The binder covers a mixed surface on a probable bacterial inosine/xanthosine triphosphatase. One part is a helical stretch that displays isoleucine and tyrosine among acidic side chains, and beside it lie polar loops bearing glycines, lysines and aspartates, with arginines nearby.

Target sequence: MNKKIIVASKNPVKINASLEGMQKILPNEQFEVIGVDVPSGVSDQPMTSKETWQGALNRAMNAKSEIPEAEYWVGMEGGIDKDEDGKMYAFAWMCVIDQNDAIGKGQTGVFYLPSKVQQLVEEGIELGYANDQVFNENGSKRKGGAVGSLTFGALGRTEYYVQALVLAMIPLVNPNLYPKE

Starting design, a 93-residue minibinder: SLYDILGVTSEKDKKNARAVAKALNKRFRKYRKKVKKDKGEDPDDDDDVDEDESKLYYKLLKLMWKEYKKTGFDVSDPKIFEKKFKEKLKELQ

Predicted structure:
């Protein structure tokens, strides 16, 4: 019997990362993944970790409302924030809701933006366009988004998301260690 | 920098350039979603920006800034901005 995972995105990278991450943490289960297009309820480019998490949570909850007959609902939201020195970093939050309405929360590792990218973002250019401008000027644009370009392919975007999903599952696969409350 | 891209130096122009860029972001995302929907793709997919899309975005940024400098149109009025956006998009197509 295949367990259903509803991913709050039709993006193949997010769908594949959800499947791969769930297979890693629950290796004895079989999964079917269904992507759905649902809103985040936050800015298109979250500028704080708090807003980014809210977006991930909203997507997971909206996916559950859309397709309530499943075992897991996954929301992923990318965003940026600043550290205490004013330096911008990027990440994504993962939210997993299970059938008991338990919520798992996991984050990718962060990476700091190039100063030229941060400057464009602060001036009002969206992150994707800022990245594209700076990476093309530097001759470093490649597949896998910013993390792929900045790591020269050492870390792809699917792999980057898989780790965060596995971390989000921690309380869901360890209910005795993570009691409700 | 945005200011180098648009050739602006005064603090007044820098402030207005940021406002134009922010308004363009909102309107261009709507355009991107419509294009994706028309192709049968996920309109809420916020994946990586491709090179052609980025080129169009920056061309529109420069045209919208030039129009603002010429006419002083109200950047904060969505109906006015929409009209200007559609005019400039048509010029590029």
């Amino acid at each position: 019997m295949n367990k259903k995972i509803i991913v709050a995105s039709k993006n193949p990278v997010k769908i594949n990362a959800s499947l791969e991450g769930m297979q890693k943490i629950l290796p004895n289960e079989q999964f079917e993944v269904i992507g759905v297009d649902v809103p985040s309820g936050v800015s298109d480019q979250p500028m704080t970790s708090k807003e980014t998490w809210q977006g991930a949570l909203n997507r997971a909850m909206n996916a559950k409302s859309e397709i309530p007959e499943a075992e897991y609902w996954v929301g992923m939201e990318g965003g940026i924030d600043k550290d205490e020195d004013g330096k911008m970093y990027a990440f994504a939050w993962m939210c997993v809701i299970d059938q008991n309405d338990a919520i798992g929360k996991g984050q990718t590792g962060v990476f700091y933006l190039p100063s030229k990218v941060q400057q464009l973002v602060e001036e009002g250019i969206e992150l994707g366009y800022a990245n594209d401008q700076v990476f093309n000027e530097n001759g470093s644009k490649r597949k896998g988004g910013a993390v792929g370009s900045l790591t020269f392919g050492a870390l792809g975007r699917t792999e980057y998301y898989v780790q965060a999903l596995v971390l989000a599952m921690i309380p869901l696969v360890n209910p005795n260690l993570y009691p409700k409350e | 920098s945005l200011y180098d891209i648009l050739g602006v130096t005064s603090e007044k122009d820098k402030k207005n350039a940021r406002a134009v860029a922010k308004a363009l972001n909102k309107r261009f995302r709507k355009y991107r979603k419509k294009v994706k929907k028309d192709k049968g793709e996920d309109p809420d997919d916020d994946d990586d920006v491709d090179e052609d899309e980025s080129k169009l975005y920056y061309k529109l940024l420069k045209l919208m800034w030039k129009e603002y400098k010429k006419t002083g149109f109200d950047v904060s009025d969505p109906k006015i901005f929409e009209k200007k956006f559609k005019e400039k998009l048509k010029e590029l197509q």

All structures and binding verdicts here are predicted by computation, and none is measured. Mutations always refer to the binder, and target residues are marked as such.

Trial 1 is R29->I + D46->S. R29, in helix 2, forms salt bridges with target D44 and E126, while D46, in the acidic loop that follows, has no stable partner. The variant scores above the start and becomes the working design. I29 keeps only the packing against target D44, and S46 grazes target E126 and G128. Elsewhere, binder D44 and D45 gain salt bridges to target R59 and R157. Removing a charge near target E126 may let the loop settle, though neither mutation can be credited alone.

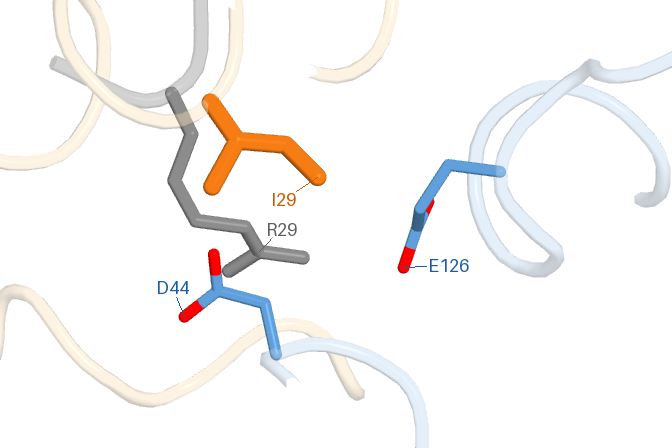
R29->I beside target D44 and E126, with the old side chain in gray, the new one in orange and target residues in blue. Each close-up shows one of several predicted models, with close polar atoms joined by dashes; some don't hold up in repeat predictions, and the text doesn't count them.

Trial 2 makes K37->R + E51->D, in helices 2 and 3, where neither residue holds a steady contact. By the model this version is more likely to bind, so both mutations carry forward. R37 forms a salt bridge with target D37. D51 pairs with target K141 and hydrogen bonds to target N136, despite lying close to target D132. Binder D47 also reaches target G145 and A146. The charges are unchanged, so the gain probably comes from better placement.

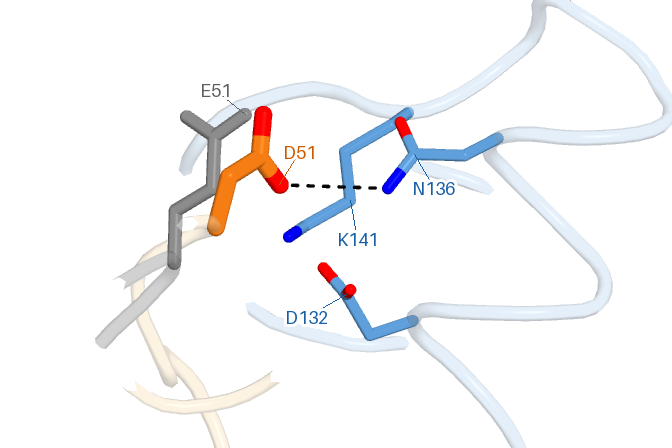
E51->D with target D132, N136 and K141.

Trial 3 tests D47->G + E53->K. In the loop, D47 packs on target G145, hydrogen bonds to the target A146 backbone and pairs with target R157. E53, in helix 3, packs against target Y129 and hydrogen bonds to it. The pair is expected to hurt badly. G47 only skims target R157, and K53 hardly reaches target Y129. Anchors on separate parts of the surface disappear together, and either loss could matter.

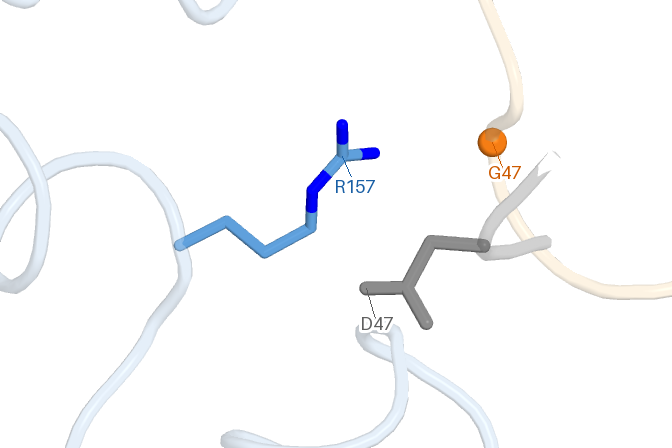
D47->G near target R157, with the old binder overlaid on the new pose.

In trial 4, V49->Y + Y57->L, the loop valine rests on target Y129 and D132, its backbone bonded to target K141. Y57, in helix 3, lies across target I125, E126 and Y129 and hydrogen bonds to the E126 backbone. The result scores far below the working design, and no reliable binding mode emerges. Tyrosine may crowd the valine's site, while leucine lacks the ring and hydroxyl of Y57.

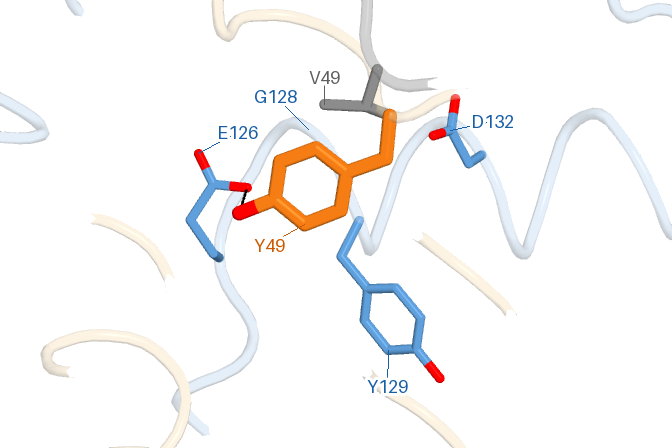
V49->Y with target E126, G128, Y129 and D132.

Trial 5 combines T9->E + D47->P. T9 is a loop residue without steady target contact, and D47 bridges to target R157 while touching target G145 and A146. Binding is less likely, by the model. E9 finds no partner. P47 packs on target R157 but cannot balance its charge, and binder D45 trades that arginine for target K14. Position 47 is the likelier cause, since proline offers neither a carboxylate nor a backbone NH.

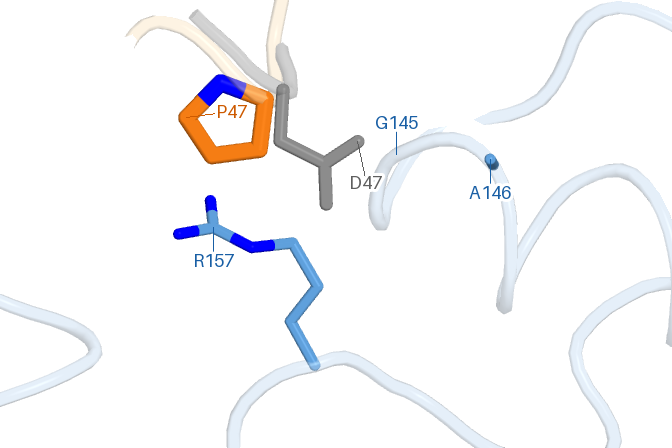
D47->P with target G145, A146 and R157.

Trial 6 is K22->R + Y58->F. K22, in helix 2, leans on target G124. Y58, in helix 3, packs on target I125, Y129 and Q133, with hydrogen bonds to Q133 and the Y129 backbone. This variant scores about level with the working design, which stays in place. R22 bonds to the target E122 backbone, and F58 keeps the packing without the hydrogen bonds. The hydroxyl looks dispensable, unless the arginine is compensating.

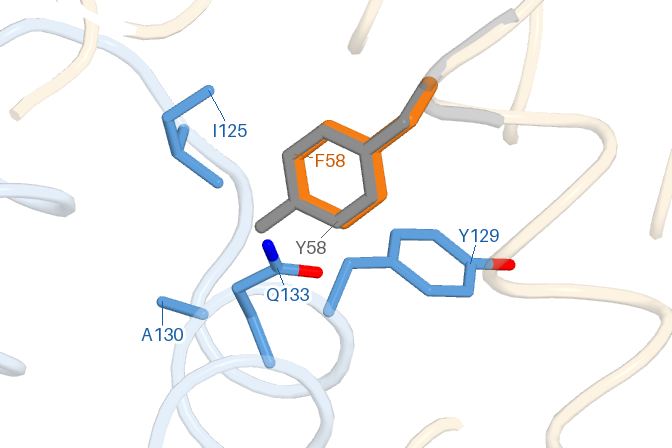
Y58->F with target I125, Y129, A130 and Q133.

Trial 7, D47->M + D48->N, replaces neighboring aspartates that both pair with target R157. D47 also contacts target G145 and A146, and D48 bonds to the backbone of target G144 and G145. The change is expected to hurt. M47 moves onto target A90 and L127, while N48 takes over the contacts with target G145 and A146. Neither forms a salt bridge, and the added hydrophobic packing apparently fails to repay the lost charge.

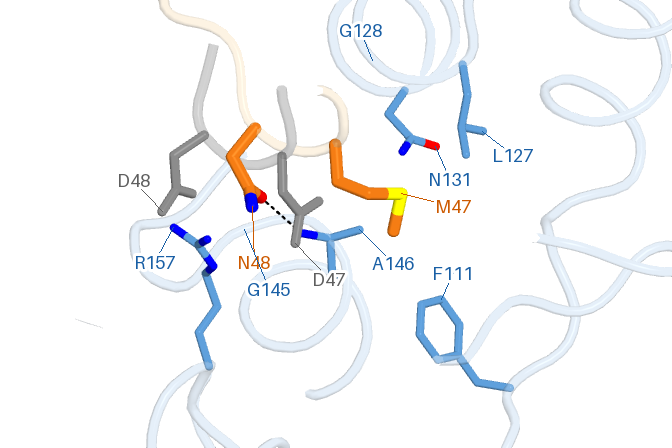
D47->M and D48->N amid target residues including L127, G145, A146 and R157.

Trial 8 brings D42->G + Y57->H. D42, in the loop, hydrogen bonds to target S9 and N11, and Y57 spans target I125, E126 and Y129. The model makes this variant much less likely to bind. The binder shifts, G42 merely brushes target K10, and H57 retains only target Y129. Binder D44 and D45 also let go of target R59 and N11. A smaller, more polar ring and a looser loop could both contribute.

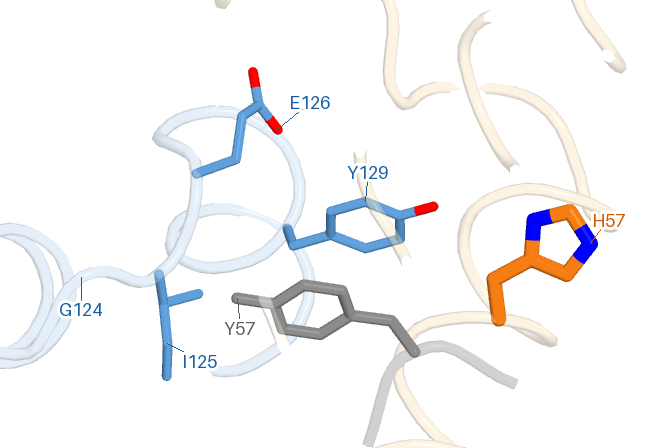
Y57->H with target G124, I125, E126 and Y129.

Trial 9 tries L2->I + I29->R. L2, in helix 1, packs on target E123 and I125 and makes a backbone hydrogen bond to E123, while I29 touches target D44. The variant scores below the working design. R29 recovers its salt bridges to target D44 and E126, but I2 misses target I125. Binder A21 and K22 leave target G124, and binder N25 loses its bond to the target E126 backbone. As trial 1 hints, salt bridges here may be worth less than a close fit of helix 2.

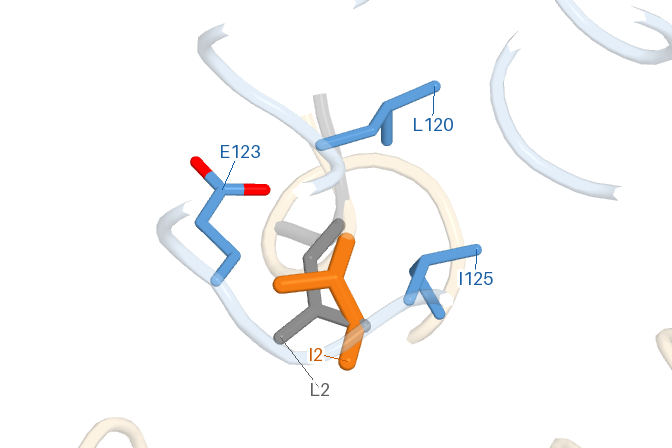
L2->I with target L120, E123 and I125.

Trial 10 changes adjacent residues of helix 3, E53->D + S54->I. E53 hydrogen bonds to target Y129 and S54 to target D132, each also packing on its partner. A steep drop in the chance of binding is predicted, and the model cannot place the binder with confidence. Aspartate may be too short to reach the tyrosine, and isoleucine would put a branched, nonpolar group against a carboxylate.

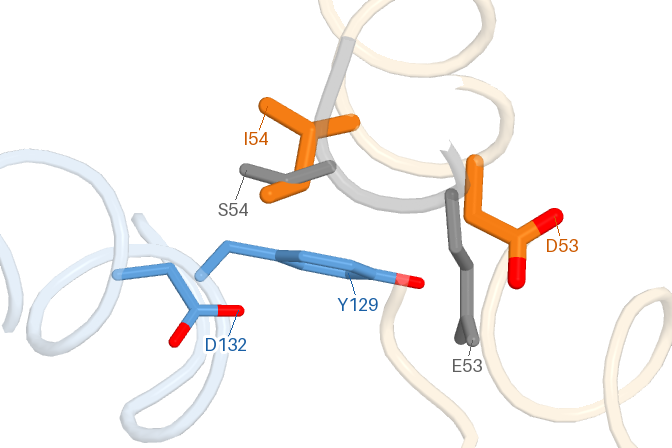
S54->I and E53->D with target Y129 and D132.

In trial 11, R37->F + Y57->R, the outgoing arginine pairs with target D37 and the outgoing tyrosine covers target I125, E126 and Y129. This is expected to hurt severely, and the predicted placement is again uncertain. Phenylalanine cannot form the salt bridge, and arginine is probably a poor substitute for a flat aromatic ring. Leucine, histidine and arginine at position 57 all accompany large losses, although each has a companion mutation.

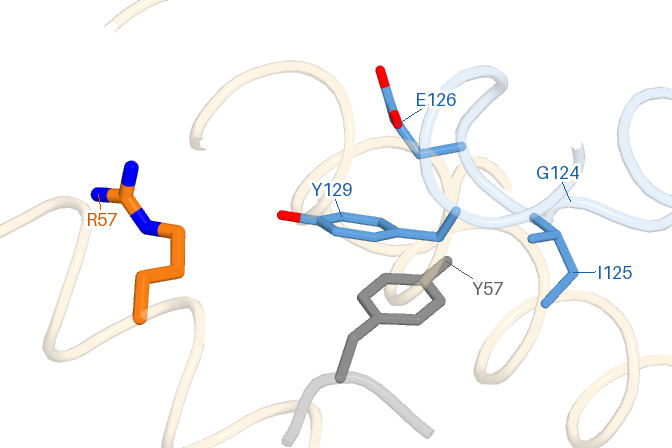
Y57->R with target G124, I125, E126 and Y129, the variant overlaid on the working design's pose.

Trial 12 pairs K33->N + Y58->V. K33, in helix 2, makes a salt bridge with target D44, and Y58 sits against target I125, Y129 and Q133. The score falls far below that of the working design. N33 and V58 barely reach target D44 and Q133, respectively, and binder R32 loses its hydrogen bond to target Y129. The contrast with phenylalanine suggests that position 58 needs a ring's bulk, though the missing salt bridge may share the blame.

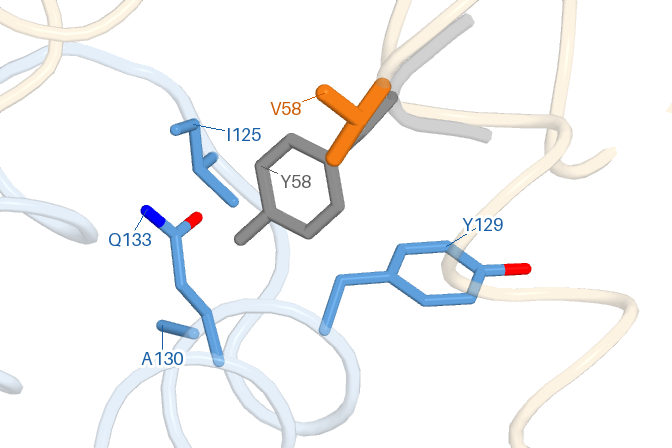
Y58->V with target I125, Y129, A130 and Q133.

Trial 13 is S46->T + S54->F. S46 lightly touches target E126 and G128, and S54 hydrogen bonds to target D132. By the model, the variant is less likely to bind. T46 behaves much like serine, while F54 packs on target D132 and Q133 with no hydrogen bond. Binder D47 and D48 lose their bonds to the backbone of target G144, G145 and A146, so the added bulk may be displacing the loop.

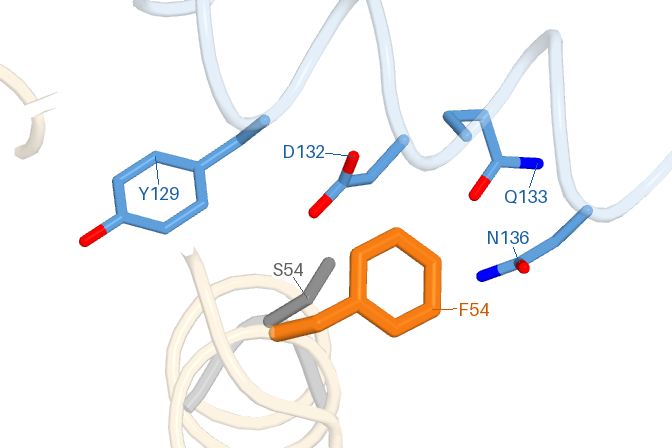
S54->F with target Y129, D132, Q133 and N136.

Trial 14 makes S1->A + K22->R. The terminal serine skims target Q119, L120 and E123, and K22 packs on target G124. The mutations are expected to make little difference and are not kept. A1 sits as lightly as serine, while R22 keeps target G124 and adds a bond to the target E122 backbone. Together with trial 6, this suggests that either long basic side chain serves at position 22.

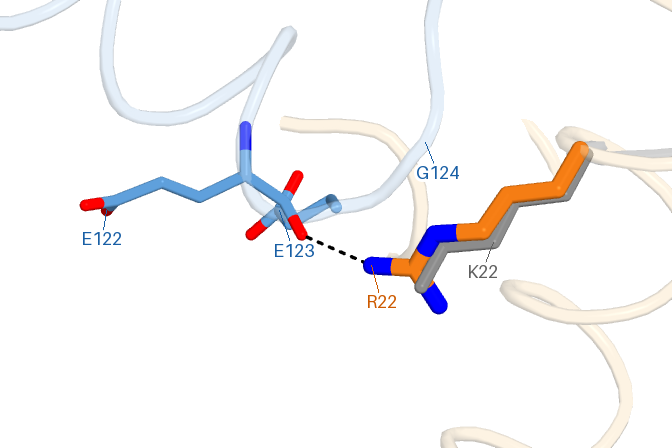
K22->R with target E122, E123 and G124.

Trial 15 introduces S46->L + Y58->N. S46 is in slight contact with target E126 and G128, whereas Y58 packs firmly on target I125, Y129 and Q133. The design becomes far less likely to bind, by the model. Neither new residue holds a steady contact, and binder D51 and S54 loosen from target N136 and D132. Asparagine, like valine, is probably too small to fill the ring's place and support helix 3.

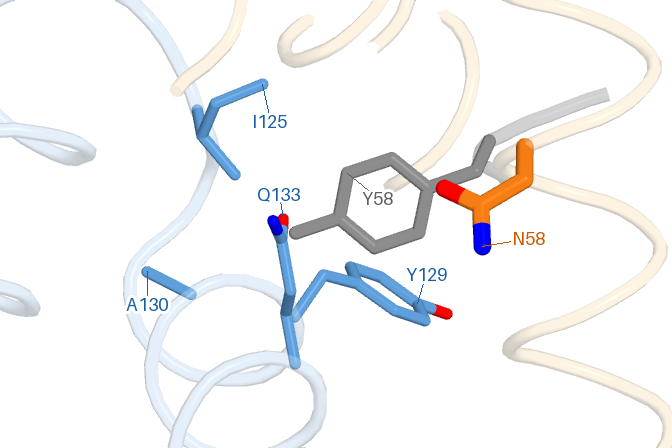
Y58->N with target I125, Y129, A130 and Q133.

Trial 16, D45->G + D48->N, alters loop residues that share target R157 as a salt-bridge partner. D45 also hydrogen bonds to target N11, and D48 to the backbone of target G144 and G145. This combination scores far below the working design and yields no dependable complex. Less negative charge faces the arginine, as in trial 7, and glycine may also make the loop too flexible.

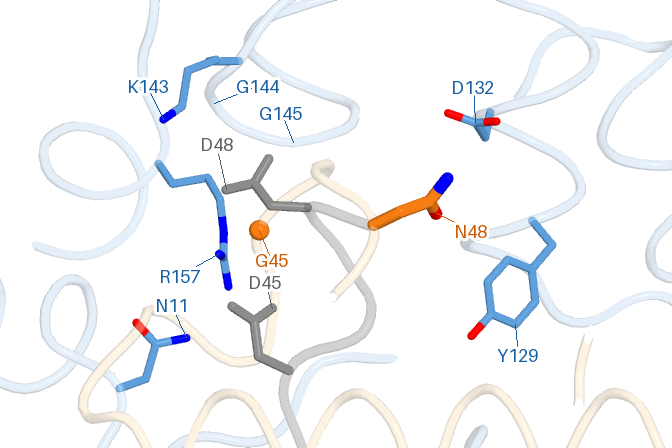
D48->N and D45->G near target N11, G144, G145 and R157, the variant overlaid on the working design's pose.

Trial 17 is D42->S + D45->G. Both aspartates hydrogen bond to target N11, with D42 also reaching target S9 and D45 pairing with target R157. The expected harm is large, and the binder's position is left unresolved. The loop plausibly loses its hold around target N11. D45->G is common to this trial and the previous one, which casts suspicion on it without isolating it.

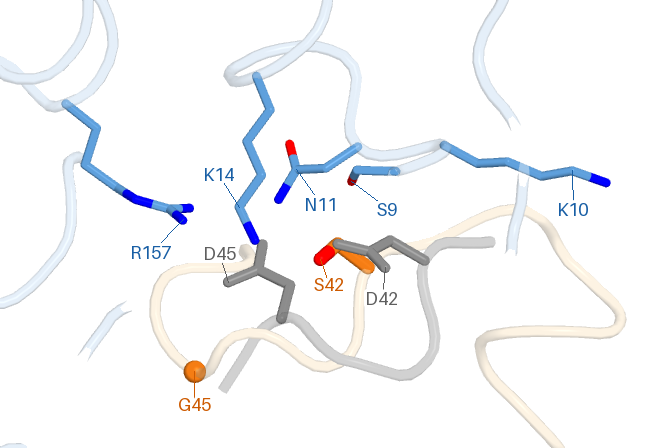
D42->S and D45->G with target S9, K10, N11, K14 and R157, the variant overlaid on the working design's pose.

The best design overall comes from trial 2 and carries R29->I + K37->R + D46->S + E51->D. It scores far above the start, with a confidently predicted interface.

Final design: SLYDILGVTSEKDKKNARAVAKALNKRFIKYRKKVKRDKGEDPDDSDDVDDDESKLYYKLLKLMWKEYKKTGFDVSDPKIFEKKFKEKLKELQ

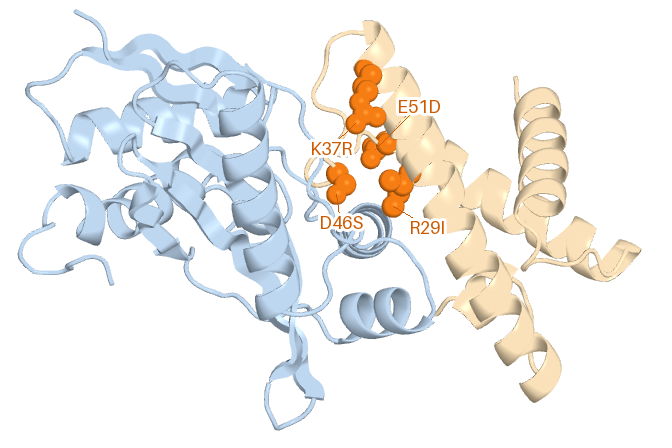
The whole final complex, with the target in pale blue, the binder in pale orange and side chains that differ from the start as orange spheres.

The predictions favor a binder that combines aromatic packing with an acidic loop, although paired mutations leave each position's share uncertain. Against target I125 and Y129, they favor tyrosine at binder position 57 and tyrosine or phenylalanine at 58. Nearby, they prefer a compact valine at 49, a glutamate at 53 that reaches target Y129, and a small hydrogen-bonding serine at 54 facing target D132.

In the loop, the preference is for aspartates at 45, 47 and 48 around target R157, with D42 bonded to target S9 and N11. Binder D51 meets target K141, and binder K33 and R37 complement target D44 and D37. Isoleucine at 29 and serine at 46 are favored together, while positions 1 and 22 appear to tolerate conservative changes. The changes to avoid, by the model, are removing the loop aspartates that contact the target, shrinking or replacing the six-membered rings at 57 and 58, and adding bulk at 49 or 54.